Q: The target is the ribosomal protein bS18-alanine N-acetyltransferase from Betaproteobacteria, the enzyme that acetylates the N-terminal alanine of ribosomal protein bS18. The site in question mixes two kinds of surface: a strand edge with greasy side chains and exposed backbone, and around it a scatter of acidic and basic groups. What does a nanobody need in order to hold on there? These are the two chains, numbered sequentially from the first residue rather than by an antibody scheme.
Target: MRRPLPDQKERLAGLRPMSLLDLARVAAIERSIYDFPWTEGNFRDSLNAGHEGWLLESMESPGKLKAYALLMWIVDEVHLLNVSVRADEQGQGIGRRLMQWLLAHCYAQGAQSMLLEVRPSNHVALRLYAAFGFEHIGTRRAYYPARGGVREDAWVLRCRLETVLA
Starting nanobody: QVQLQESGGGLVQAGGSLRLSCAASGRLSSNYNIGWFRQAPGTEREFVAAIVRTTGTTYYADSVKGRFTISIDKAKNTVYLQMNSLKPEDTAVYYCAARDLGEDVGGSLYWGQGTQVTVSS

Predicted complex (target, then binder):
């Protein structure tokens, strides 16, 4: 039985499912915003594994992608593998609105928790996740590549969707 | 329609072992993940372990890491939970659950009826 959608869940204009045909554009954005981007092949492998992808297209500039996200469902847990906003669209609240939509969407589809991994050095993302009630529950040591051949830990964060959205 | 049938629950002394089985029948695609949840009286249902059928990747709750092992027999669509070094706090109804990812966004979520595990001190 699906739960009713929370009042704050609303459709984002320009939101649509990601497909394999979108990956060249997604990978181009990914390369432009990250030091260690996912490759187009990584995105392809993700979609072929059944991960759920979403795109936010510009309503103002047809064909322009503003943001994207990838979700991996593990029964009633959902793992946010990637959420990204193209560089020239950052600072406009798009990441916050996309996160809000994703949380509501996953809750409506039966998720109990959303989990993610994040670099401790990504202070912008950490502030965003804290605002949505994500809590630090673990650390994966030396998980991420970093400049100079060193590695950075991943913090594992969890949001309990019933607590935040109910 | 998909049906999940748990078996292998029962009463065991602390320090003992049990093996739970969950047989999936019906129209599961080749792309699903399946796992175990548990709920003791007066508590929220809690994640225990899951396995991704296609890759064999496993996930465990911190409270069971090192003691529990999940595995899958793909040919039988049957998942197993080997529970070793059992503690009284492992006492709960254990539920099998699967999400069939197919090609639909979000997929479909199925739950079993549950099997009681009781660990006596």
């Amino acid at each position: 039985m699906r739960r009713p959608l929370p009042d704050q869940k609303e459709r984002l204009a320009g939101l649509r499912p990601m497909s394999l045909l979108d990956l060249a554009r997604v990978a181009a954005i990914e390369r432009s915003i990250y030091d260690f981007p996912w490759t187009e092949g990584n995105f392809r492998d993700s979609l072929n594994a059944g991960h759920e992808g979403w795109l936010l297209e510009s309503m103002e500039s047809p064909g322009k992608l503003k943001a994207y996200a990838l979700l991996m469902w593990i029964v009633d847990e959902v793992h946010l593998l990637n959420v990204s906003v193209r560089a020239d669209e950052q600072g406009q609240g798009i990441g916050r609105r996309l996160m809000q939509w994703l949380l509501a969407h996953c809750y409506a589809q039966g998720a109990q928790s959303m989990l993610l991994e994040v670099r401790p050095s990504n202070h912008v993302a950490l502030r965003l996740y804290a605002a949505f009630g994500f809590e630090h529950i673990g650390t994966r040591r030396a998980y991420y590549p970093a400049r100079g051949g060193v590695r950075e830990d991943a913090w594992v964060l969890r949001c309990r969707l019933e607590t935040v959205l109910a | 329609q998909v049906q999940l049938q748990e078996s292998g629950g029962g009463l065991v002394q602390a320090g003992g072992s049990l093996r739970l089985s969950c047989a999936a029948s019906g129209r599961l695609s080749s792309n699903y993940n399946i796992g175990w949840f548990r709920q003791a009286p007066g508590t929220e249902r809690e994640f225990v372990a899951a396995i991704v059928r296609t890759t064999g990747t496993t996930y465990y709750a911190d409270s069971v890491k090192g003691r529990f092992t999940i595995s899958i027999d793909k040919a039988k669509n049957t998942v197993y939970l080997q529970m070793n070094s059992l503690k009284p706090e492992d006492t709960a109804v254990y539920y099998c659950a699967a999400r069939d990812l197919g090609e639909d966004v979000g997929g479909s979520l199925y739950w079993g009826q549950g099997t009681q595990v009781t660990v006596s001190s």

A: It has to satisfy both surfaces at once. On the target, Met72, Trp73, Ile74 and Val75 offer apolar contact and backbone that can hydrogen-bond. Asp76 and Glu77 follow directly, with Arg140, Arg158 and Arg160 nearby, so a charge on the binder can be welcome or unwelcome depending on where it lands. His51 and Ala49 sit at another edge. Everything here is computed, not measured: structures come from a prediction model, and each effect is judged by comparing how that model scores the interfaces. The starting nanobody has no reliably predicted placement on the target.

Q: Trial 1 takes the starting design and changes Leu109 to Ala, late in CDR3. What's the verdict?

A: Neutral. Predicted binding is about unchanged, so the starting design stays the running best. Leu109 has no dependable contact to compare with, because the starting pose is itself uncertain. In the variant's model, Ala109 rests against the target's Val75, but that contact brings no predicted gain. The contacts don't explain why.

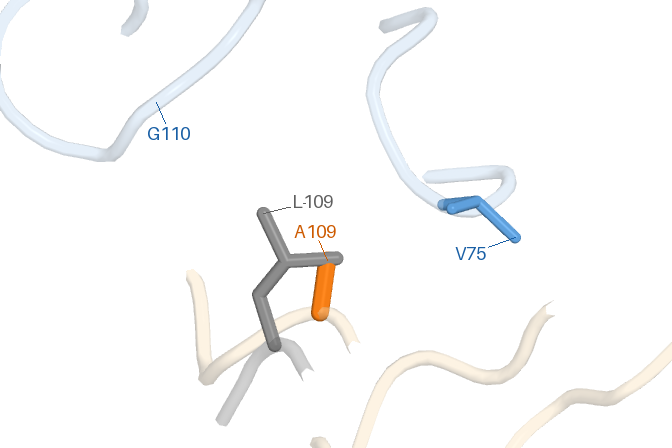
Leu109 to Ala in close-up, with the old side chain gray, the new one orange and the target's Val75 and Gly110 blue. Here and below, any dashes link polar atoms that lie close in one sampled model; the text counts only contacts that most of the models share.

Q: Trial 2 goes back to the starting design and changes Arg99 to Leu, in the first half of CDR3. What's the effect on binding to the target?

A: Negative. The variant is predicted to bind worse, and the starting design is kept. Neither Arg99 nor Leu99 has a trustworthy position against the target, so there is no contact to blame. What is certain is the chemical change: a long, positively charged side chain gives way to an apolar one that cannot form hydrogen bonds.

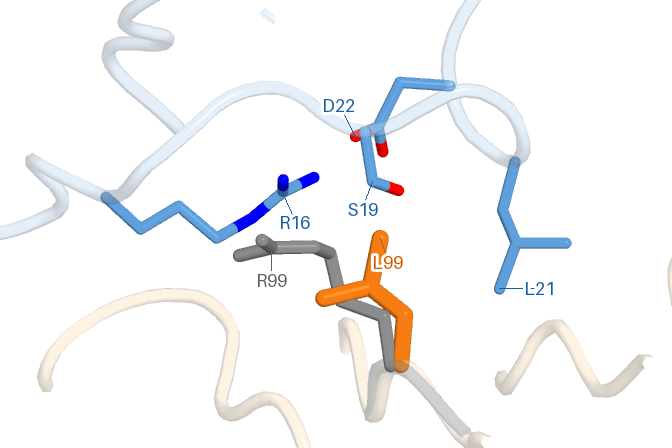
Arg99 to Leu, with the old binder laid onto the new pose and the target's Arg16, Ser19, Leu21 and Asp22 shown.

Q: Trial 3 makes two neighbouring substitutions in CDR2 of the starting design, Val52 to Phe and Arg53 to Lys. Claim: this variant is a better binder than the running best. Agree or disagree?

A: Agree, and by a large margin in the predictions. Both substitutions are carried forward in the new running best. The model now places the nanobody with confidence, and Phe52 lies against the target's His51, Met72 and Ile74. Lys53 has no lasting contact with the target. A broad aromatic ring plausibly suits this greasy patch better than the smaller valine, though the two changes came together and their effects can't be separated.

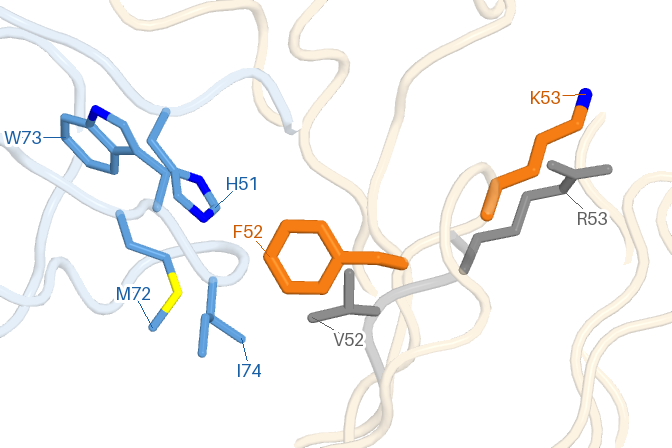
Val52 to Phe and Arg53 to Lys, beside the target's His51, Met72, Trp73 and Ile74.

Q: Trial 4 builds on that design with Phe52 to Arg and Thr57 to Ser, both in CDR2. Relative to the running best, would they be expected to raise or lower binding to the target?

A: Lower it, most likely, and by a lot. The running best stands. Arg52 gives up the apolar contact with His51, Met72 and Ile74, and its side chain instead hydrogen-bonds to the backbone of the target's Trp73. Elsewhere, the binder's Trp111 loses its contact with Val75. Position 57 has no steady contact either way. The likely reason is that one hydrogen bond doesn't repay the loss of an aromatic side chain from a greasy patch, but the pairing leaves some doubt.

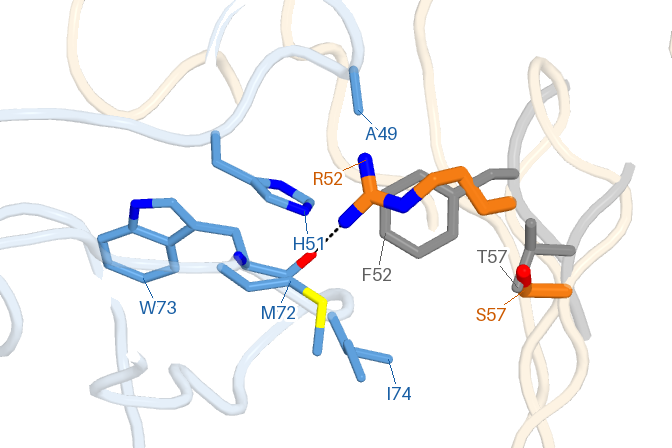
Phe52 to Arg and Thr57 to Ser, with the target's Ala49, His51, Met72, Trp73 and Ile74.

Q: Trial 5 pairs Asn33 to Gln, in CDR1, with Phe52 to His, in CDR2. Might this variant be expected to bind the target more poorly?

A: Yes, much poorer binding is expected, and the running best is unchanged. Before the change, the Asn33 side chain hydrogen-bonds to the backbone of the target's Trp73 and Val75, while Phe52 covers His51, Met72 and Ile74. Afterwards the model no longer places either residue reliably. Gln keeps the amide but is longer, and His is smaller and more polar than Phe. Either change could upset the fit, and this trial can't say which does.

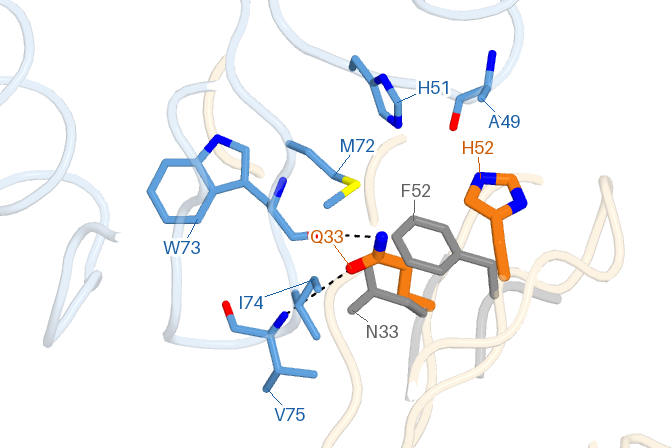
Asn33 to Gln and Phe52 to His, near the target's Ala49, His51, Met72, Trp73, Ile74 and Val75.

Q: Trial 6 puts Asn31 to Ser, in CDR1, together with Ala97 to Leu, at the start of CDR3. Could you give me your verdict: a help, a hindrance, or neither for binding the target?

A: A hindrance, and a large one by prediction, so neither change is kept. In the running best, Asn31 only grazes the target's Ala49 and Gly50, while Ala97 sits snugly against Val75. The variant has no dependable pose. Leucine is much bulkier than alanine, so crowding beside Val75 is a reasonable suspicion, but the change at Asn31 hasn't been ruled out.

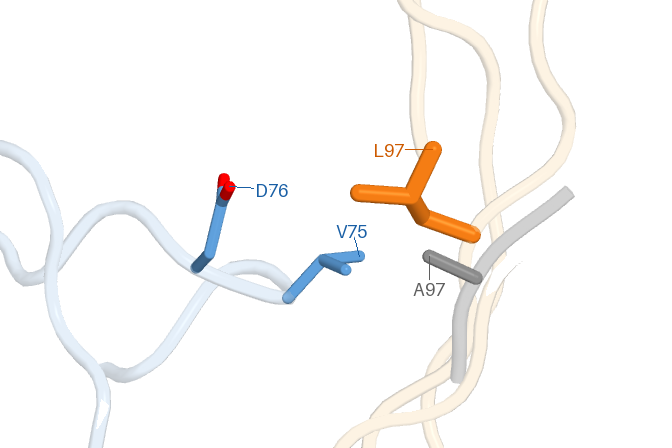
Ala97 to Leu in close-up, with the target's Val75 and Asp76.

Q: Trial 7 returns to Asn33, now changing it to Glu, and adds Leu109 to Tyr in CDR3. What's the verdict?

A: Unfavourable, with far weaker predicted binding. The running best stays in place. Asn33 again stands to lose its side-chain hydrogen bonds to the backbone of Trp73 and Val75, and Leu109 its contact with Val75. Neither replacement is placed with confidence. Glu33, like Gln33 before it, is longer than Asn, which may spoil a close polar fit. Tyr109 is also larger than Leu, so the blame remains shared.

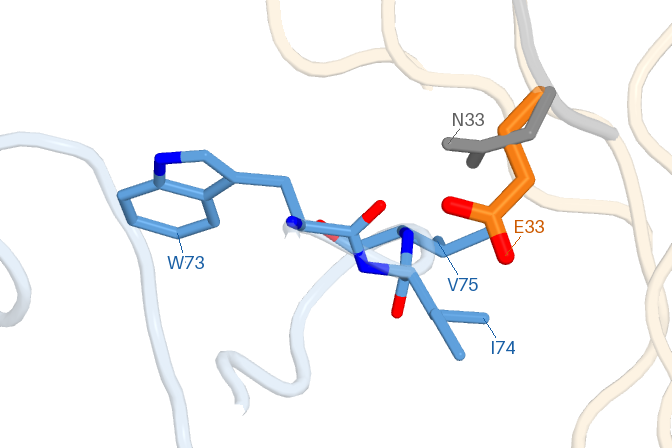
Asn33 to Glu, with the variant laid onto the earlier design's pose beside the target's Trp73, Ile74 and Val75.

Q: Trial 8 is a single substitution in CDR3, Ala98 to Asp. What's its effect on binding to the target?

A: Negative, and strongly so in the predictions. The design before it remains the running best. Ala98 makes only a light contact with the target's Val75, yet replacing it costs the model its confident pose. As this is the only change, the loss belongs to it. Asp is larger than Ala and brings a negative charge close to an apolar side chain, and either feature could be the trouble.

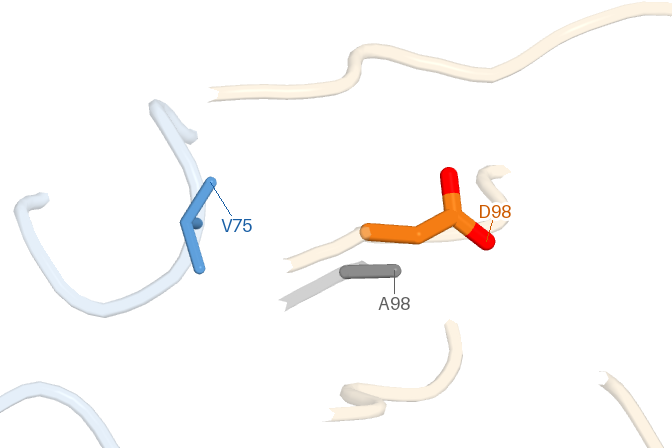
Ala98 to Asp in close-up, with the target's Val75.

Q: Trial 9 changes Ala98 again, this time to Met, along with its neighbour Arg99 to Phe. Claim: this variant is a better binder than the running best. Agree or disagree?

A: Disagree; it is predicted to bind far worse, and neither change is kept. Arg99 does two jobs in the running best: it lies along the target's Trp73 and Val75, and its side chain hydrogen-bonds to the backbone of Val75 and Gln109. Phe could supply apolar surface but not those hydrogen bonds. Met98 has no charge, so charge can't be the whole story at position 98; extra size is what it shares with Asp98. The two substitutions can't be told apart here.

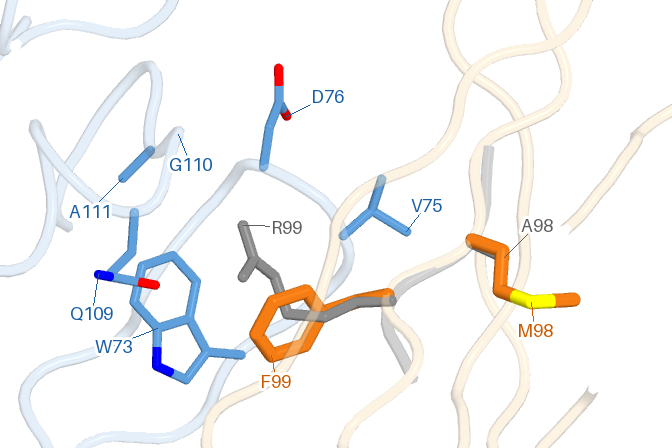
Arg99 to Phe and Ala98 to Met, with the variant laid onto the earlier design's pose near the target's Trp73, Val75, Asp76, Gln109, Gly110 and Ala111.

Q: Trial 10 repeats Leu109 to Ala, now in a design that carries Phe52 and Lys53. Relative to the running best, would it be expected to raise or lower binding to the target?

A: Raise it, most likely, by a clear margin. Ala109 is carried forward in the new running best. Both Leu109 and Ala109 touch the target's Val75, and the binder's Phe47 even loses a contact with Glu77, so the listed contacts don't account for the gain. A smaller side chain may simply fit more easily. The same substitution was neutral in the starting design, which shows how far an effect can depend on its surroundings.

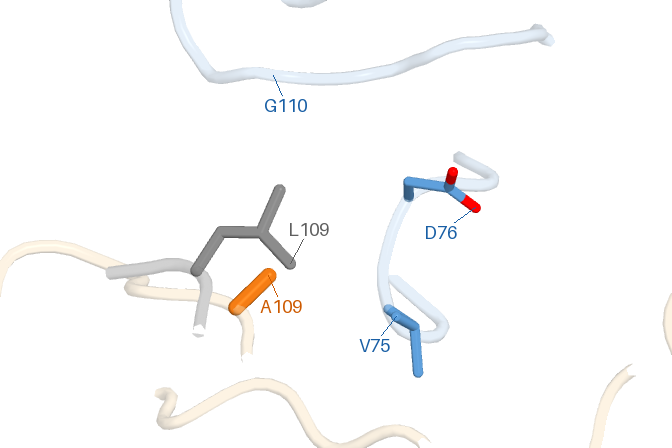
Leu109 to Ala in the later design, with the target's Val75, Asp76 and Gly110.

Q: Trial 11 changes two residues that hydrogen-bond to the target, Asn33 to Lys and Arg99 to Val. Might this variant be expected to bind the target more poorly?

A: Yes, far poorer binding is expected, and the running best holds. Asn33 reaches the backbone of Trp73 and Val75, and Arg99 the backbone of Val75 and Gln109, with further contact along Trp73 and Val75. Neither new residue has a trustworthy position. Val99 cannot make side-chain hydrogen bonds, and Lys33 is longer than Asn, as Gln and Glu are. Both losses are plausible causes.

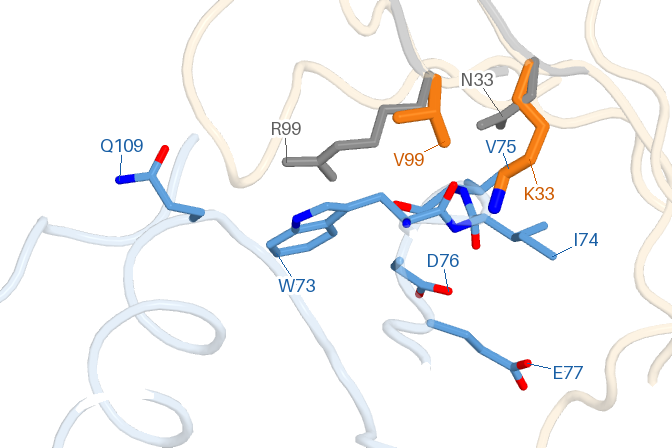
Asn33 to Lys and Arg99 to Val, with the variant laid onto the earlier design's pose by the target's Trp73, Ile74, Val75, Asp76, Glu77 and Gln109.

Q: Trial 12 combines Phe52 to Met, in CDR2, with Ser108 to Lys, in CDR3. Could you give me your verdict: a help, a hindrance, or neither for binding the target?

A: A hindrance: binding is predicted to be plainly worse, and the running best is kept. Met52 is apolar but only brushes the target's Ala49 and His51, without Phe52's hold on Met72 and Ile74. Ser108 had a faint contact with Arg2, and Lys108 has nothing steady. Further away, the binder's Lys65 comes near the target's Arg140, like charge facing like, and Arg45 loses a hydrogen bond to Gln112. Losing the aromatic ring is a likely contributor, not a proven one.

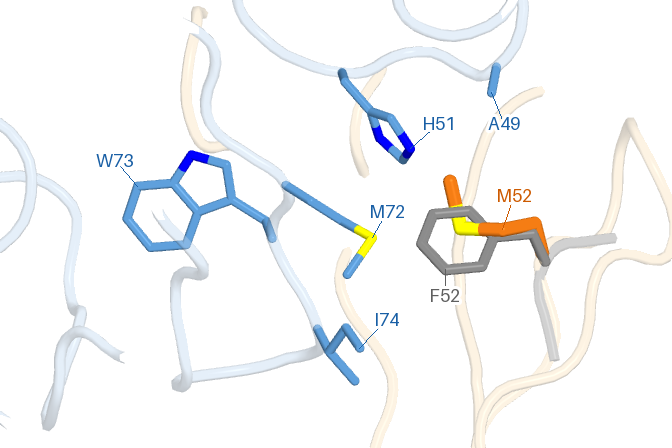
Phe52 to Met in close-up, with the target's Ala49, His51, Met72, Trp73 and Ile74.

Q: Trial 13 changes Thr54 to Gly and Tyr59 to His, both in CDR2. What's the verdict?

A: Favourable: predicted binding improves clearly, and both substitutions join the running best. His59 keeps the contact that Tyr59 had with the target's Met72 and Ile74, in a smaller aromatic ring. Position 54 has no steady contact before or after. Arg45 loses its hydrogen bond to Gln112, yet the design still gains. Nothing in the contacts explains the improvement or says which substitution brings it.

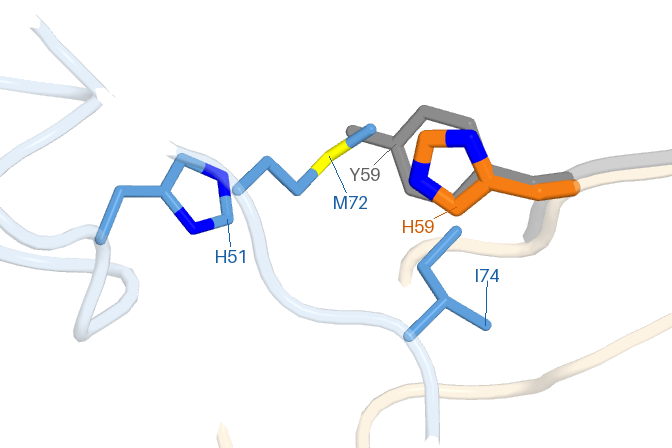
Tyr59 to His in close-up, with the target's His51, Met72 and Ile74.

Q: Trial 14 changes only Ser108 to Tyr, in CDR3. What's the effect on binding to the target?

A: Negative, by a large predicted margin, so Ser108 stays. It has no steady contact with the target, but putting Tyr there leaves the model without a reliable pose. With no other change to share the blame, the substitution itself is at fault. Tyrosine's bulk, in a place that held a small side chain, is the simplest explanation.

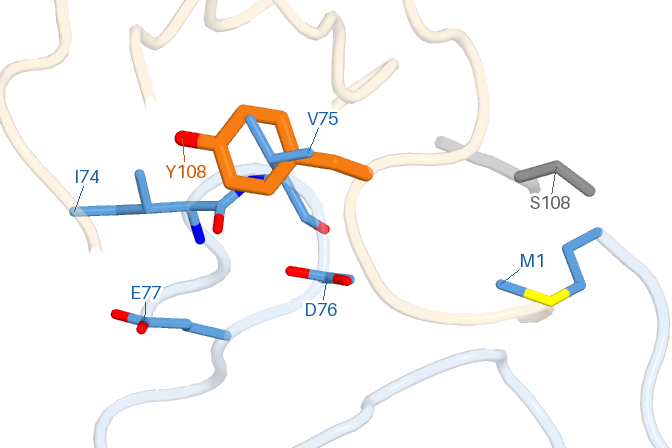
Ser108 to Tyr, with the variant laid onto the earlier design's pose near the target's Met1, Ile74, Val75, Asp76 and Glu77.

Q: Trial 15 trims CDR3 at two places, Leu101 to Ala and Ser108 to Gly. Claim: this variant is a better binder than the running best. Agree or disagree?

A: Disagree; it is predicted to bind far worse, and neither change is kept. Leu101 lightly touches the target's Ala49, Gly50 and Trp73, while Ala101 reaches only Gly50. Position 108 has no steady contact either way. Arg45 regains its hydrogen bond to Gln112, which evidently doesn't rescue the design. Lost apolar surface at position 101 may matter, but such light contacts hardly explain so large a drop, and the changes came as a pair.

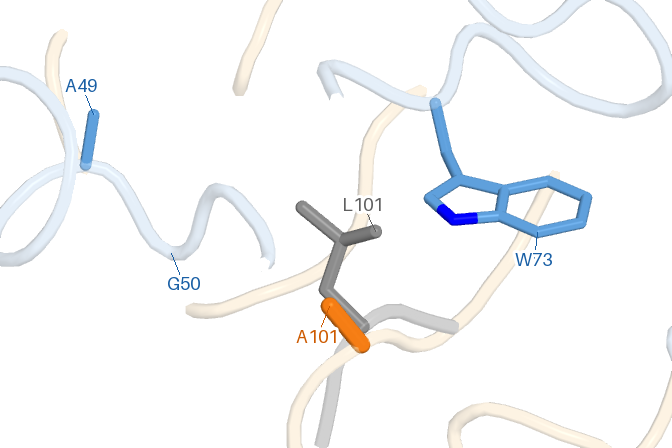
Leu101 to Ala in close-up, with the target's Ala49, Gly50 and Trp73.

Q: Which design ends up best, and how does it differ from the start?

A: The best is the one from trial 13. It carries Phe52, Lys53, Gly54, His59 and Ala109, and is predicted to bind far better than the starting nanobody, with a confidently modelled interface.
Best design: QVQLQESGGGLVQAGGSLRLSCAASGRLSSNYNIGWFRQAPGTEREFVAAIFKGTGTTHYADSVKGRFTISIDKAKNTVYLQMNSLKPEDTAVYYCAARDLGEDVGGSAYWGQGTQVTVSS

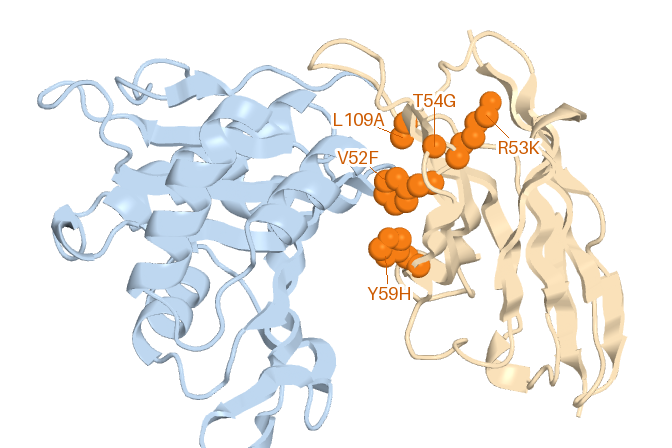
The whole complex, with the target pale blue, the nanobody pale orange and the side chains that differ from the start as orange spheres.

Q: So what does this target want from a binder?

A: The predictions favor an aromatic side chain at position 52, against the target's His51, Met72 and Ile74. Arg, His and Met all fare worse there, though always alongside another change. His59 adds to the cover over Met72 and Ile74. Next to it, the strand's backbone wants short, exact polar partners: Asn33 serves Trp73 and Val75, and the longer Gln, Glu and Lys all fail, again in pairs. Arg99 should stay able to hydrogen-bond as well as lie along the strand; Leu alone is worse, and Phe and Val fail in company.

Around Val75, small is safer. Ala98 tolerates neither Asp nor, in a pair, Met; Ala97 to Leu is suspect; and Ala109 helps once Phe52 and Lys53 are present. Position 108 should not take Tyr, even though Ser108 itself touches nothing steadily.

The framework contributes too, though none of these residues was varied. In the best model, Glu44 forms salt bridges with the target's Arg158 and Arg160, Arg45 with Asp76, and Asp62 with Arg140, while Phe37, Phe47 and Trp111 add apolar contact around Ile74 and Val75. Charges there should oppose the target's; Lys65, close to Arg140, is a remaining blemish. The hydrogen bond from Arg45 to Gln112 is a poor guide, since it vanishes in a better design and returns in a worse one. What the predictions favor, then, is aromatic cover, short polar reach, small residues near Val75 and matched charges at the rim.